A minibinder at the surface of a Photorhabdus protein

The target was a protein from Photorhabdus luminescens subsp. laumondii TTO1, with this sequence: MSLIYIRLYINKIVVRNVSTGKEVSGTPDTPFTTSRLLLGQMIPAMFLLKKLIKKVRKNTWYNFFLSNHHVIIQPMEMNEGGHSQVEFRAYIDLAKSITSSQKVNLCSPRSQPLSDNEIRQILSSNSLFRHNN

The starting design was a minibinder of 81 residues: DDPDKMGPYQKLFALIMATDDYEDDPDSVSLDELRAALVIARRLRDSMERDGDVPADYLALARQLVVFFAKAVAKKEAELN

The site was largely helical, with nonpolar target residues such as M42, I43, M46, F47, W61 and F65 lying among the charged K50, K54, R57 and D93. The binder's first helix supplied most of the starting interface, and its third helix met target M42 and I43. All structures and binding effects described here were computed, not measured. In each trial, changes chosen by a script were made to the current lead, which at first was the starting design.

Trial 1 changed Y to K at position 9 and D to I at position 57. Binder Y9, in the first helix, had rested against target D93 and S97, and binder D57, in the third, against target I43. Once these changes were introduced, the design became a weaker binder in the prediction and was set aside. It could not be placed reliably on the target. A lysine near an aspartate and an isoleucine near another isoleucine are both reasonable pairings, so losing the aromatic ring may have outweighed them, but neither change was tested alone.

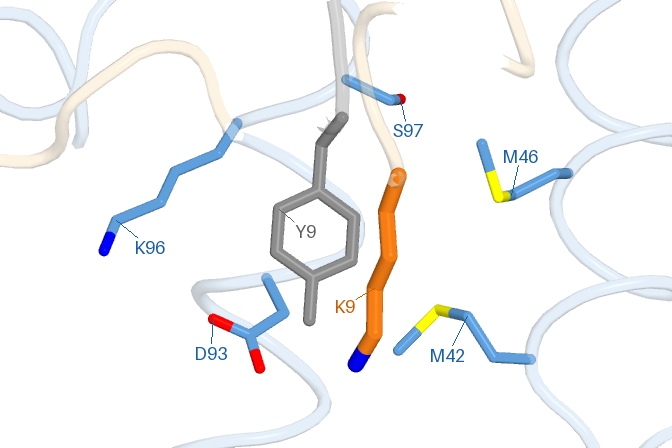
Y to K at position 9, overlaid on the earlier pose, with the old side chain gray, the new one orange and target M42, M46, D93, K96 and S97 blue. Only one of the repeated predictions is pictured each time, with dashes for its possible hydrogen bonds; the text follows the consensus of the predictions, so the two can differ.

Trial 2 combined D to H at position 1 with D to S at position 21. Binder D1, in the opening loop, had grazed target N68, while D21 in the first helix had formed salt bridges with target K54 and R57. Carrying both changes, the binder was impaired in predicted binding relative to the current lead. No dependable pose emerged. Serine cannot form a salt bridge, which was one plausible cost.

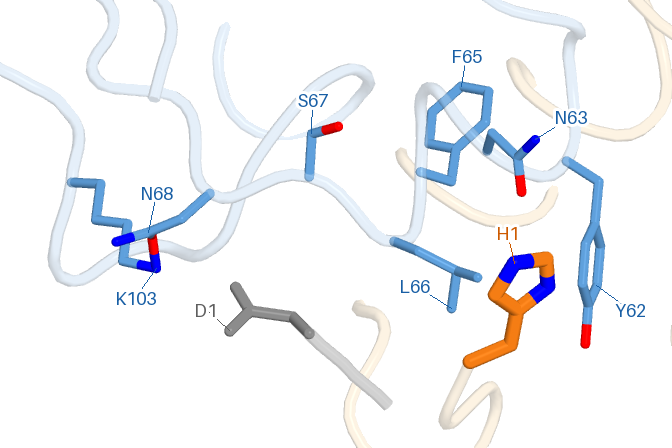
D to H at position 1, overlaid on the earlier pose, near target Y62, F65, L66 and N68.

Trial 3 changed Q to V at position 10 and E to A at position 33. Binder Q10, in the first helix, had lain against target S97 and T99, and E33, in the second, had brushed target T60, W61 and Y62. The short version for this pair was likely worse binding. Its contacts were uncertain, but valine is shorter than glutamine, nonpolar and less suited to a helix, and any of these properties might have mattered.

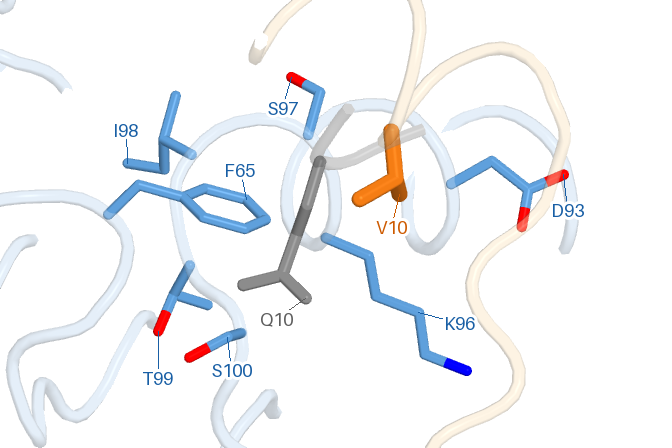
Q to V at position 10, with target F65, S97 and T99.

Trial 4 paired M to R at position 6 with E to D at position 33. Binder M6, in the opening loop, had no lasting contact with the target, and binder E33 only just reached target T60, W61 and Y62. With these changes, the modelled complex appeared less stable than that of the current lead. The variant had no clear pose, and the sparse original contacts did not explain the result.

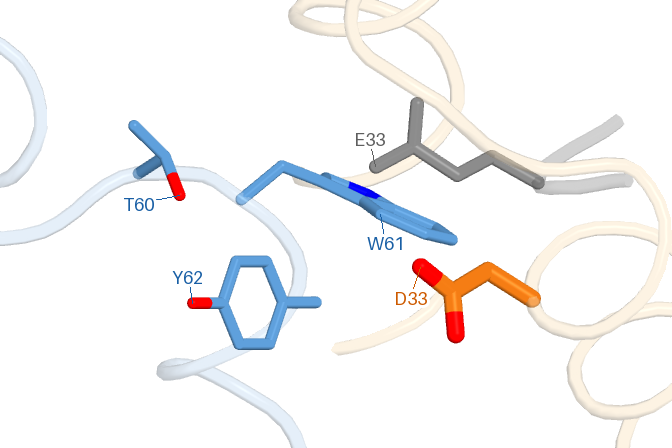
E to D at position 33, with target T60, W61 and Y62.

Trial 5 changed only I to K at position 16, where the first helix had pressed against target F47 and K50. In summary, this was a predicted setback. Although the variant's placement was uncertain, the likely reason was that a branched hydrocarbon suited the phenyl ring of F47 and the aliphatic stem of K50, whereas lysine brought one positive charge close to another.

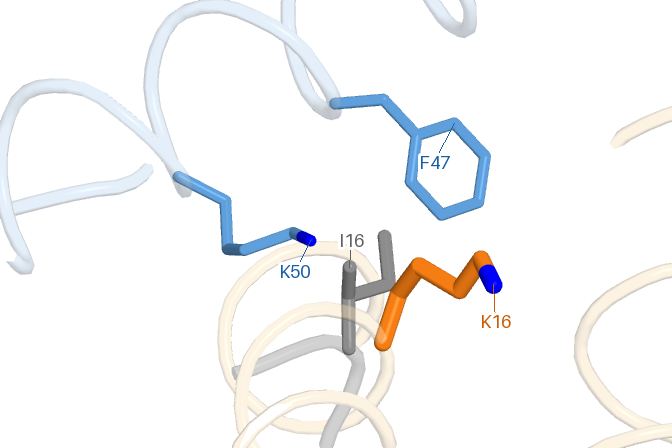
I to K at position 16, overlaid on the earlier pose, beside target F47 and K50.

Trial 6 made two changes in the first helix, Y to R at position 9 and M to F at position 17. The tyrosine had touched target D93 and S97, and the methionine target K50, I53, R57 and W61. Once both were introduced, the design was expected to bind more weakly, and no trustworthy pose was obtained. As in trial 1, a positive charge at position 9 may have been a poor substitute for a ring, though the phenylalanine could also have contributed.

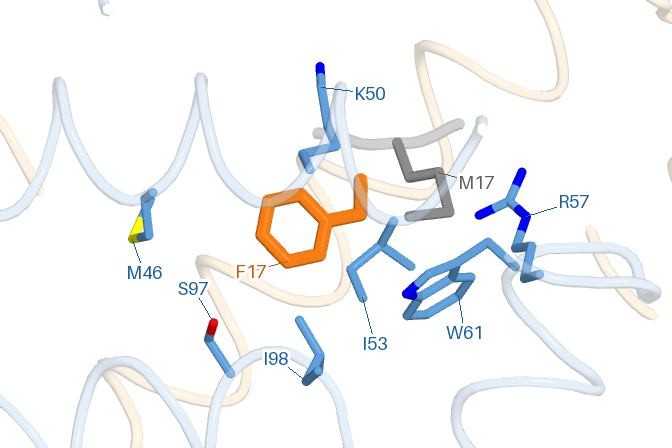
M to F at position 17, among target K50, I53, R57 and W61.

Trial 7 changed E to Q at position 33 and D to W at position 57. The glutamate had skimmed target T60, W61 and Y62, and the aspartate had met target I43. Carrying the pair, the binder fell below the current lead in computed binding. Its arrangement on the target was unresolved, so crowding by the bulky tryptophan was only a possibility.

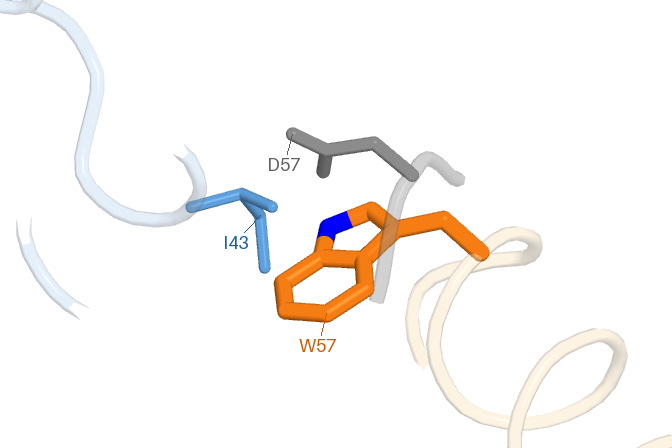
D to W at position 57, beside target I43.

Trial 8, still built on the starting design, changed D to L at position 1, the loop residue that had only grazed target N68. The short version was likely far better binding, and this variant became the current lead. Binder L1 nestled against target W61, Y62, F65 and L66 and made a backbone hydrogen bond to Y62. Leucine probably covered this nonpolar cluster in a way that aspartate, which is costly to remove from water, could not. The first helix also adjusted: binder Y9 and I16 gained contact with target M46, binder M17 exchanged target K50 and I53 for F64, and binder D20 lost its salt bridge to target K54.

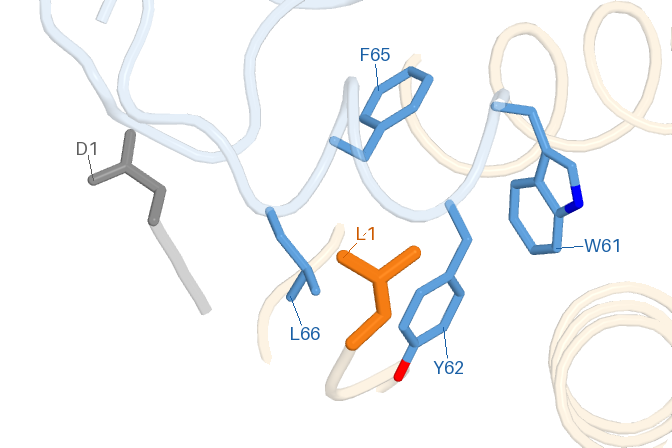
D to L at position 1, with the old binder overlaid on the new pose, among target W61, Y62, F65 and L66.

Trial 9 changed I to Y at position 40 and Y to L at position 58. Binder I40, in the second helix, had touched target W61, and binder Y58, in the third, target I43. With these changes, the modelled complex appeared far less stable than that of the current lead, and it lacked a reliable pose. One side chain grew while the other shrank, so crowding at W61 or poorer coverage of I43 could have been responsible.

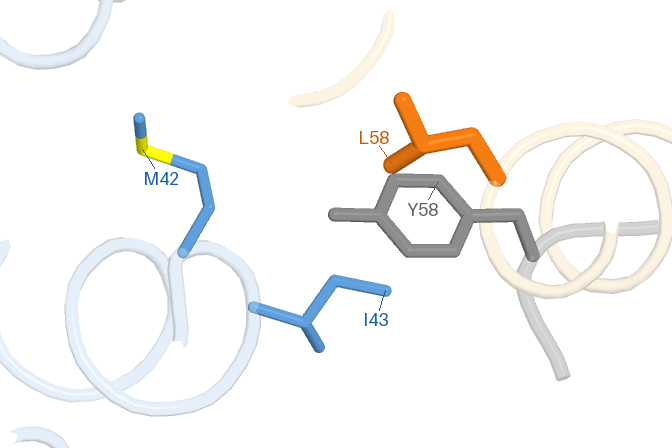
Y to L at position 58, with target M42 and I43.

Trial 10 changed L to R at position 1, replacing the residue that lay against target W61, Y62, F65 and L66. In summary, the prediction was a large setback. The arginine made only glancing contact with target L66 and S100. Binder Y9 also lost target M42 and M46, and binder Q10 lost target S97, although binder D57 regained target I43. The cluster evidently called for hydrocarbon surface, and a positive side chain failed to engage it just as a negative one had.

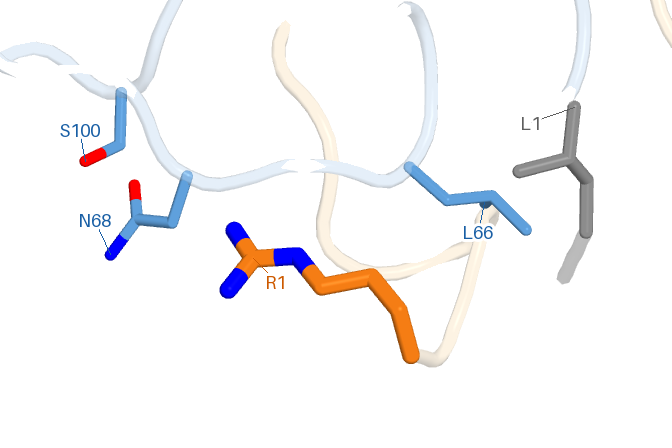
L to R at position 1, with the old binder overlaid on the new pose, near target L66, N68 and S100.

Trial 11 combined Y to L at position 9 with D to W at position 20, both in the first helix. In the current lead, the tyrosine touched target M42, M46 and D93, and the aspartate formed a salt bridge with target K50. Once the pair was introduced, the design became a much weaker binder by computation. New contacts could not be assigned. Removal of the salt bridge was a plausible cause, inseparable here from the loss of the tyrosine ring.

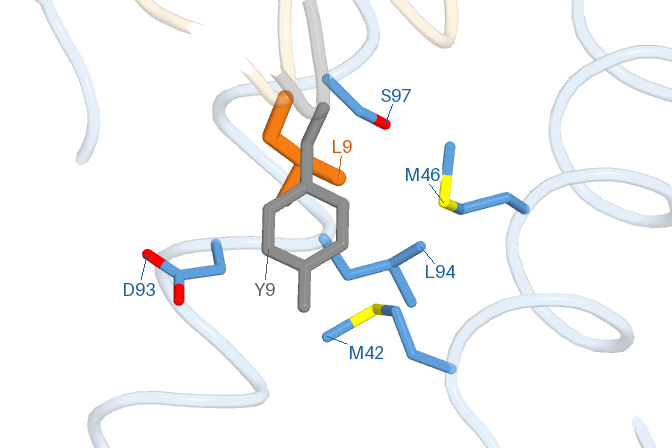
Y to L at position 9, with target M42, M46, D93 and S97.

Trial 12 changed Y to F at position 9 and D to Y at position 21. Binder Y9 had met target M42, M46 and D93. Binder D21 had formed salt bridges with target K54 and R57, and had both touched target W61 and hydrogen bonded to its backbone. Carrying these changes, the binder was greatly impaired in predicted binding relative to the current lead. The new F9 contacted target M42, D93 and S97, while Y21 spread over target K54, N59, T60 and W61, with a hydrogen bond to the N59 backbone. However, the salt bridges at position 21 were gone, and binder L1 no longer reached target L66. These losses may have outweighed the new packing.

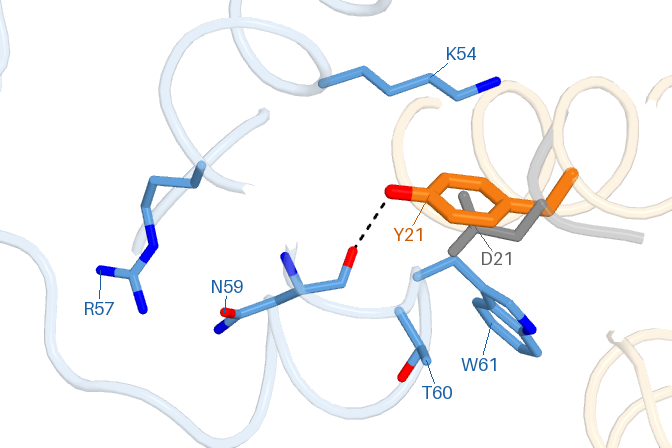
D to Y at position 21, with target K54, R57, N59, T60 and W61.

Trial 13 changed M to W at position 17 and A to V at position 36. The methionine had lain against target R57, W61, F64 and F65, and the alanine, in the second helix, against target Y62. With both changes, the modelled complex appeared more stable, and the variant became the current lead, retaining L1. Binder W17 reached across target K50, I53, K54, N59, T60, W61 and F64, while V36 kept the contact with Y62. Binder D20 recovered its salt bridge to target K54, though binder D21 lost its bridge to target R57 and binder L61 left target F47. The broad indole ring plausibly filled this surface better than methionine, but valine may have shared the credit.

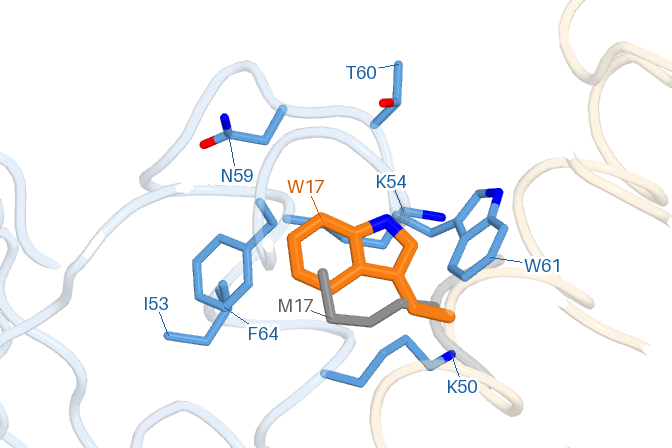
M to W at position 17, among target K50, I53, K54, W61 and F64.

Trial 14 combined Y to F at position 9 with F to L at position 13, a helical turn away. Binder Y9 had touched target M46, D93, K96 and S97, with a hydrogen bond to D93, and binder F13 had touched target M46, L49, K50, F65, S97 and I98. The short version was likely better binding, and both changes passed into the current lead. F9 lay against target M42, M46, D93 and S97, L13 kept target M46, K50, F65 and S97, and binder W17 gained target F65. The tyrosine's hydrogen bond thus seemed dispensable, and the smaller leucine may have left room for W17 to settle. Since F9 had also appeared in trial 12, its own contribution remained unclear.

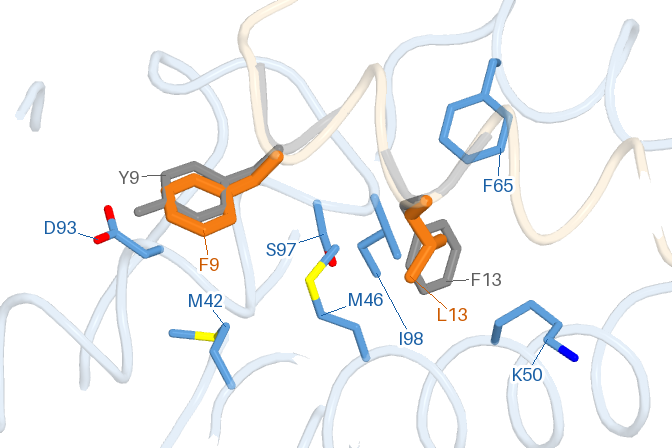
F to L at position 13 and Y to F at position 9, with target M42, M46, K50, F65, D93 and S97.

Trial 15 changed L to Y at position 1, where leucine still sat against target W61, Y62, F65 and L66. In summary, this was a large computed setback, with no convincing pose. Although the cluster was rich in aromatic rings, the rigid shape or polar hydroxyl of tyrosine apparently suited it less well than a compact aliphatic group.

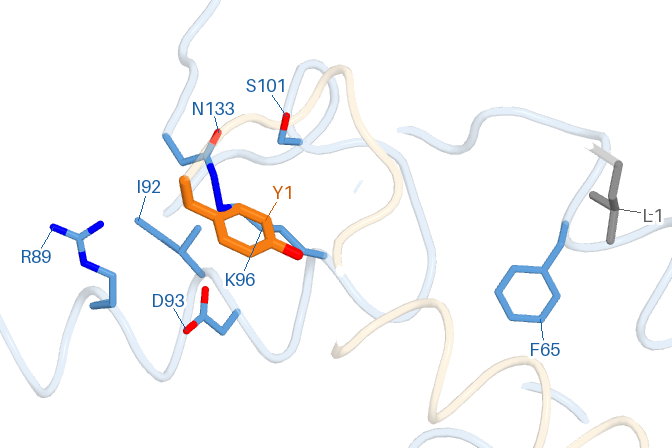
L to Y at position 1, overlaid on the earlier pose, with target F65, R89, I92, D93 and K96.

Trial 16 changed F to M at position 9 and Y to F at position 58. The phenylalanine had contacted target M42, M46, D93 and S97, and the tyrosine target M42 and I43. Once these changes were introduced, the design was predicted to bind far more weakly than the current lead, and its placement became uncertain. Both replacements were nonpolar, suggesting that the ring at position 9, the hydroxyl at position 58, or both supplied something that hydrophobicity alone could not.

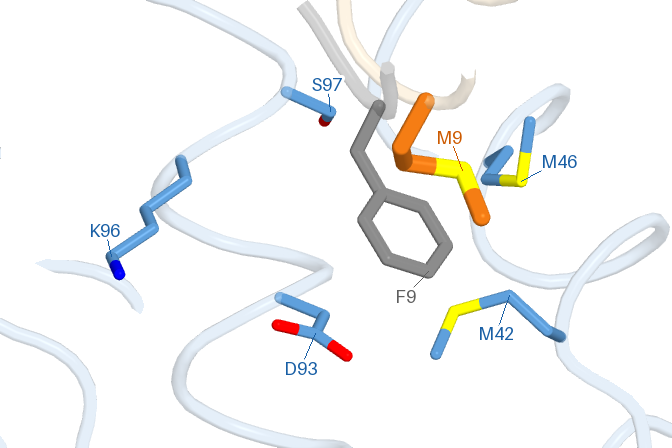
F to M at position 9, with target M42, M46, D93, K96 and S97.

Trial 17 changed Q to Y at position 10, which in the current lead touched target F65 and T99. Carrying tyrosine there, the binder was severely impaired in modelled binding, and the change was not kept. No reliable contacts emerged. Together with the valine variant in trial 3, this suggested that the position suited a slender, flexible polar side chain better than a branched or bulky one.

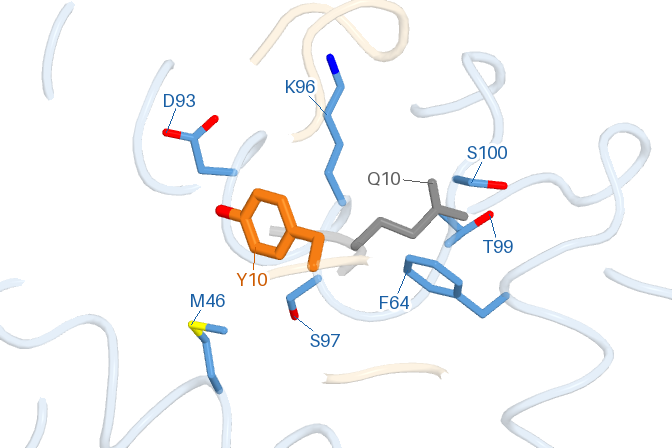
Q to Y at position 10, with target F64, K96, S97, T99 and S100.

The best design overall came from trial 14. It carried D to L at position 1, Y to F at position 9, F to L at position 13, M to W at position 17 and A to V at position 36. It was predicted to bind far better than the starting design, with a confidently modelled interface.

Its sequence was: LDPDKMGPFQKLLALIWATDDYEDDPDSVSLDELRVALVIARRLRDSMERDGDVPADYLALARQLVVFFAKAVAKKEAELN

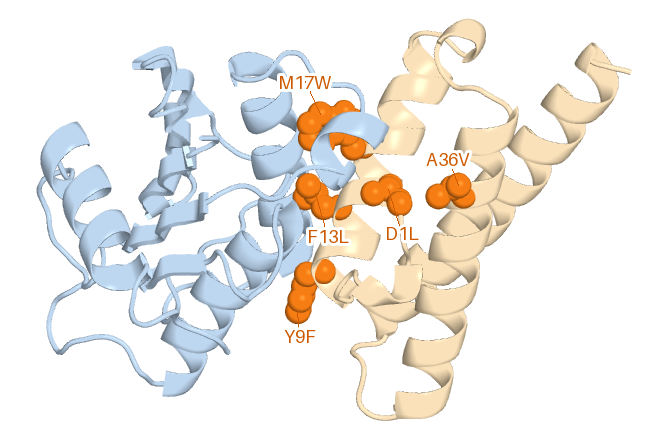
The whole final complex, with the target pale blue, the binder pale orange and the side chains that differ from the start as orange spheres.

For this target, the predictions most clearly favored leucine at binder position 1, against target W61, Y62, F65 and L66. Along the first helix they favored a nonpolar face: an aromatic ring at position 9 beside target M42 and M46, leucine at 13, isoleucine at 16 against target F47, and tryptophan at 17 reaching from target K50 to W61 and F64. The preferences at 9, 13 and 17, like that for valine at 36, rested on paired changes. Around this face, the favored design kept glutamine at 10, aspartates at 20 and 21 opposite target K50 and K54, isoleucine at 40 on target W61, and tyrosine at 58 on target M42 and I43. The predictions argued directly against aspartate, arginine or tyrosine at position 1, tyrosine at 10 and lysine at 16, and more tentatively against a positive charge at 9 or the removal of either aspartate at 20 and 21.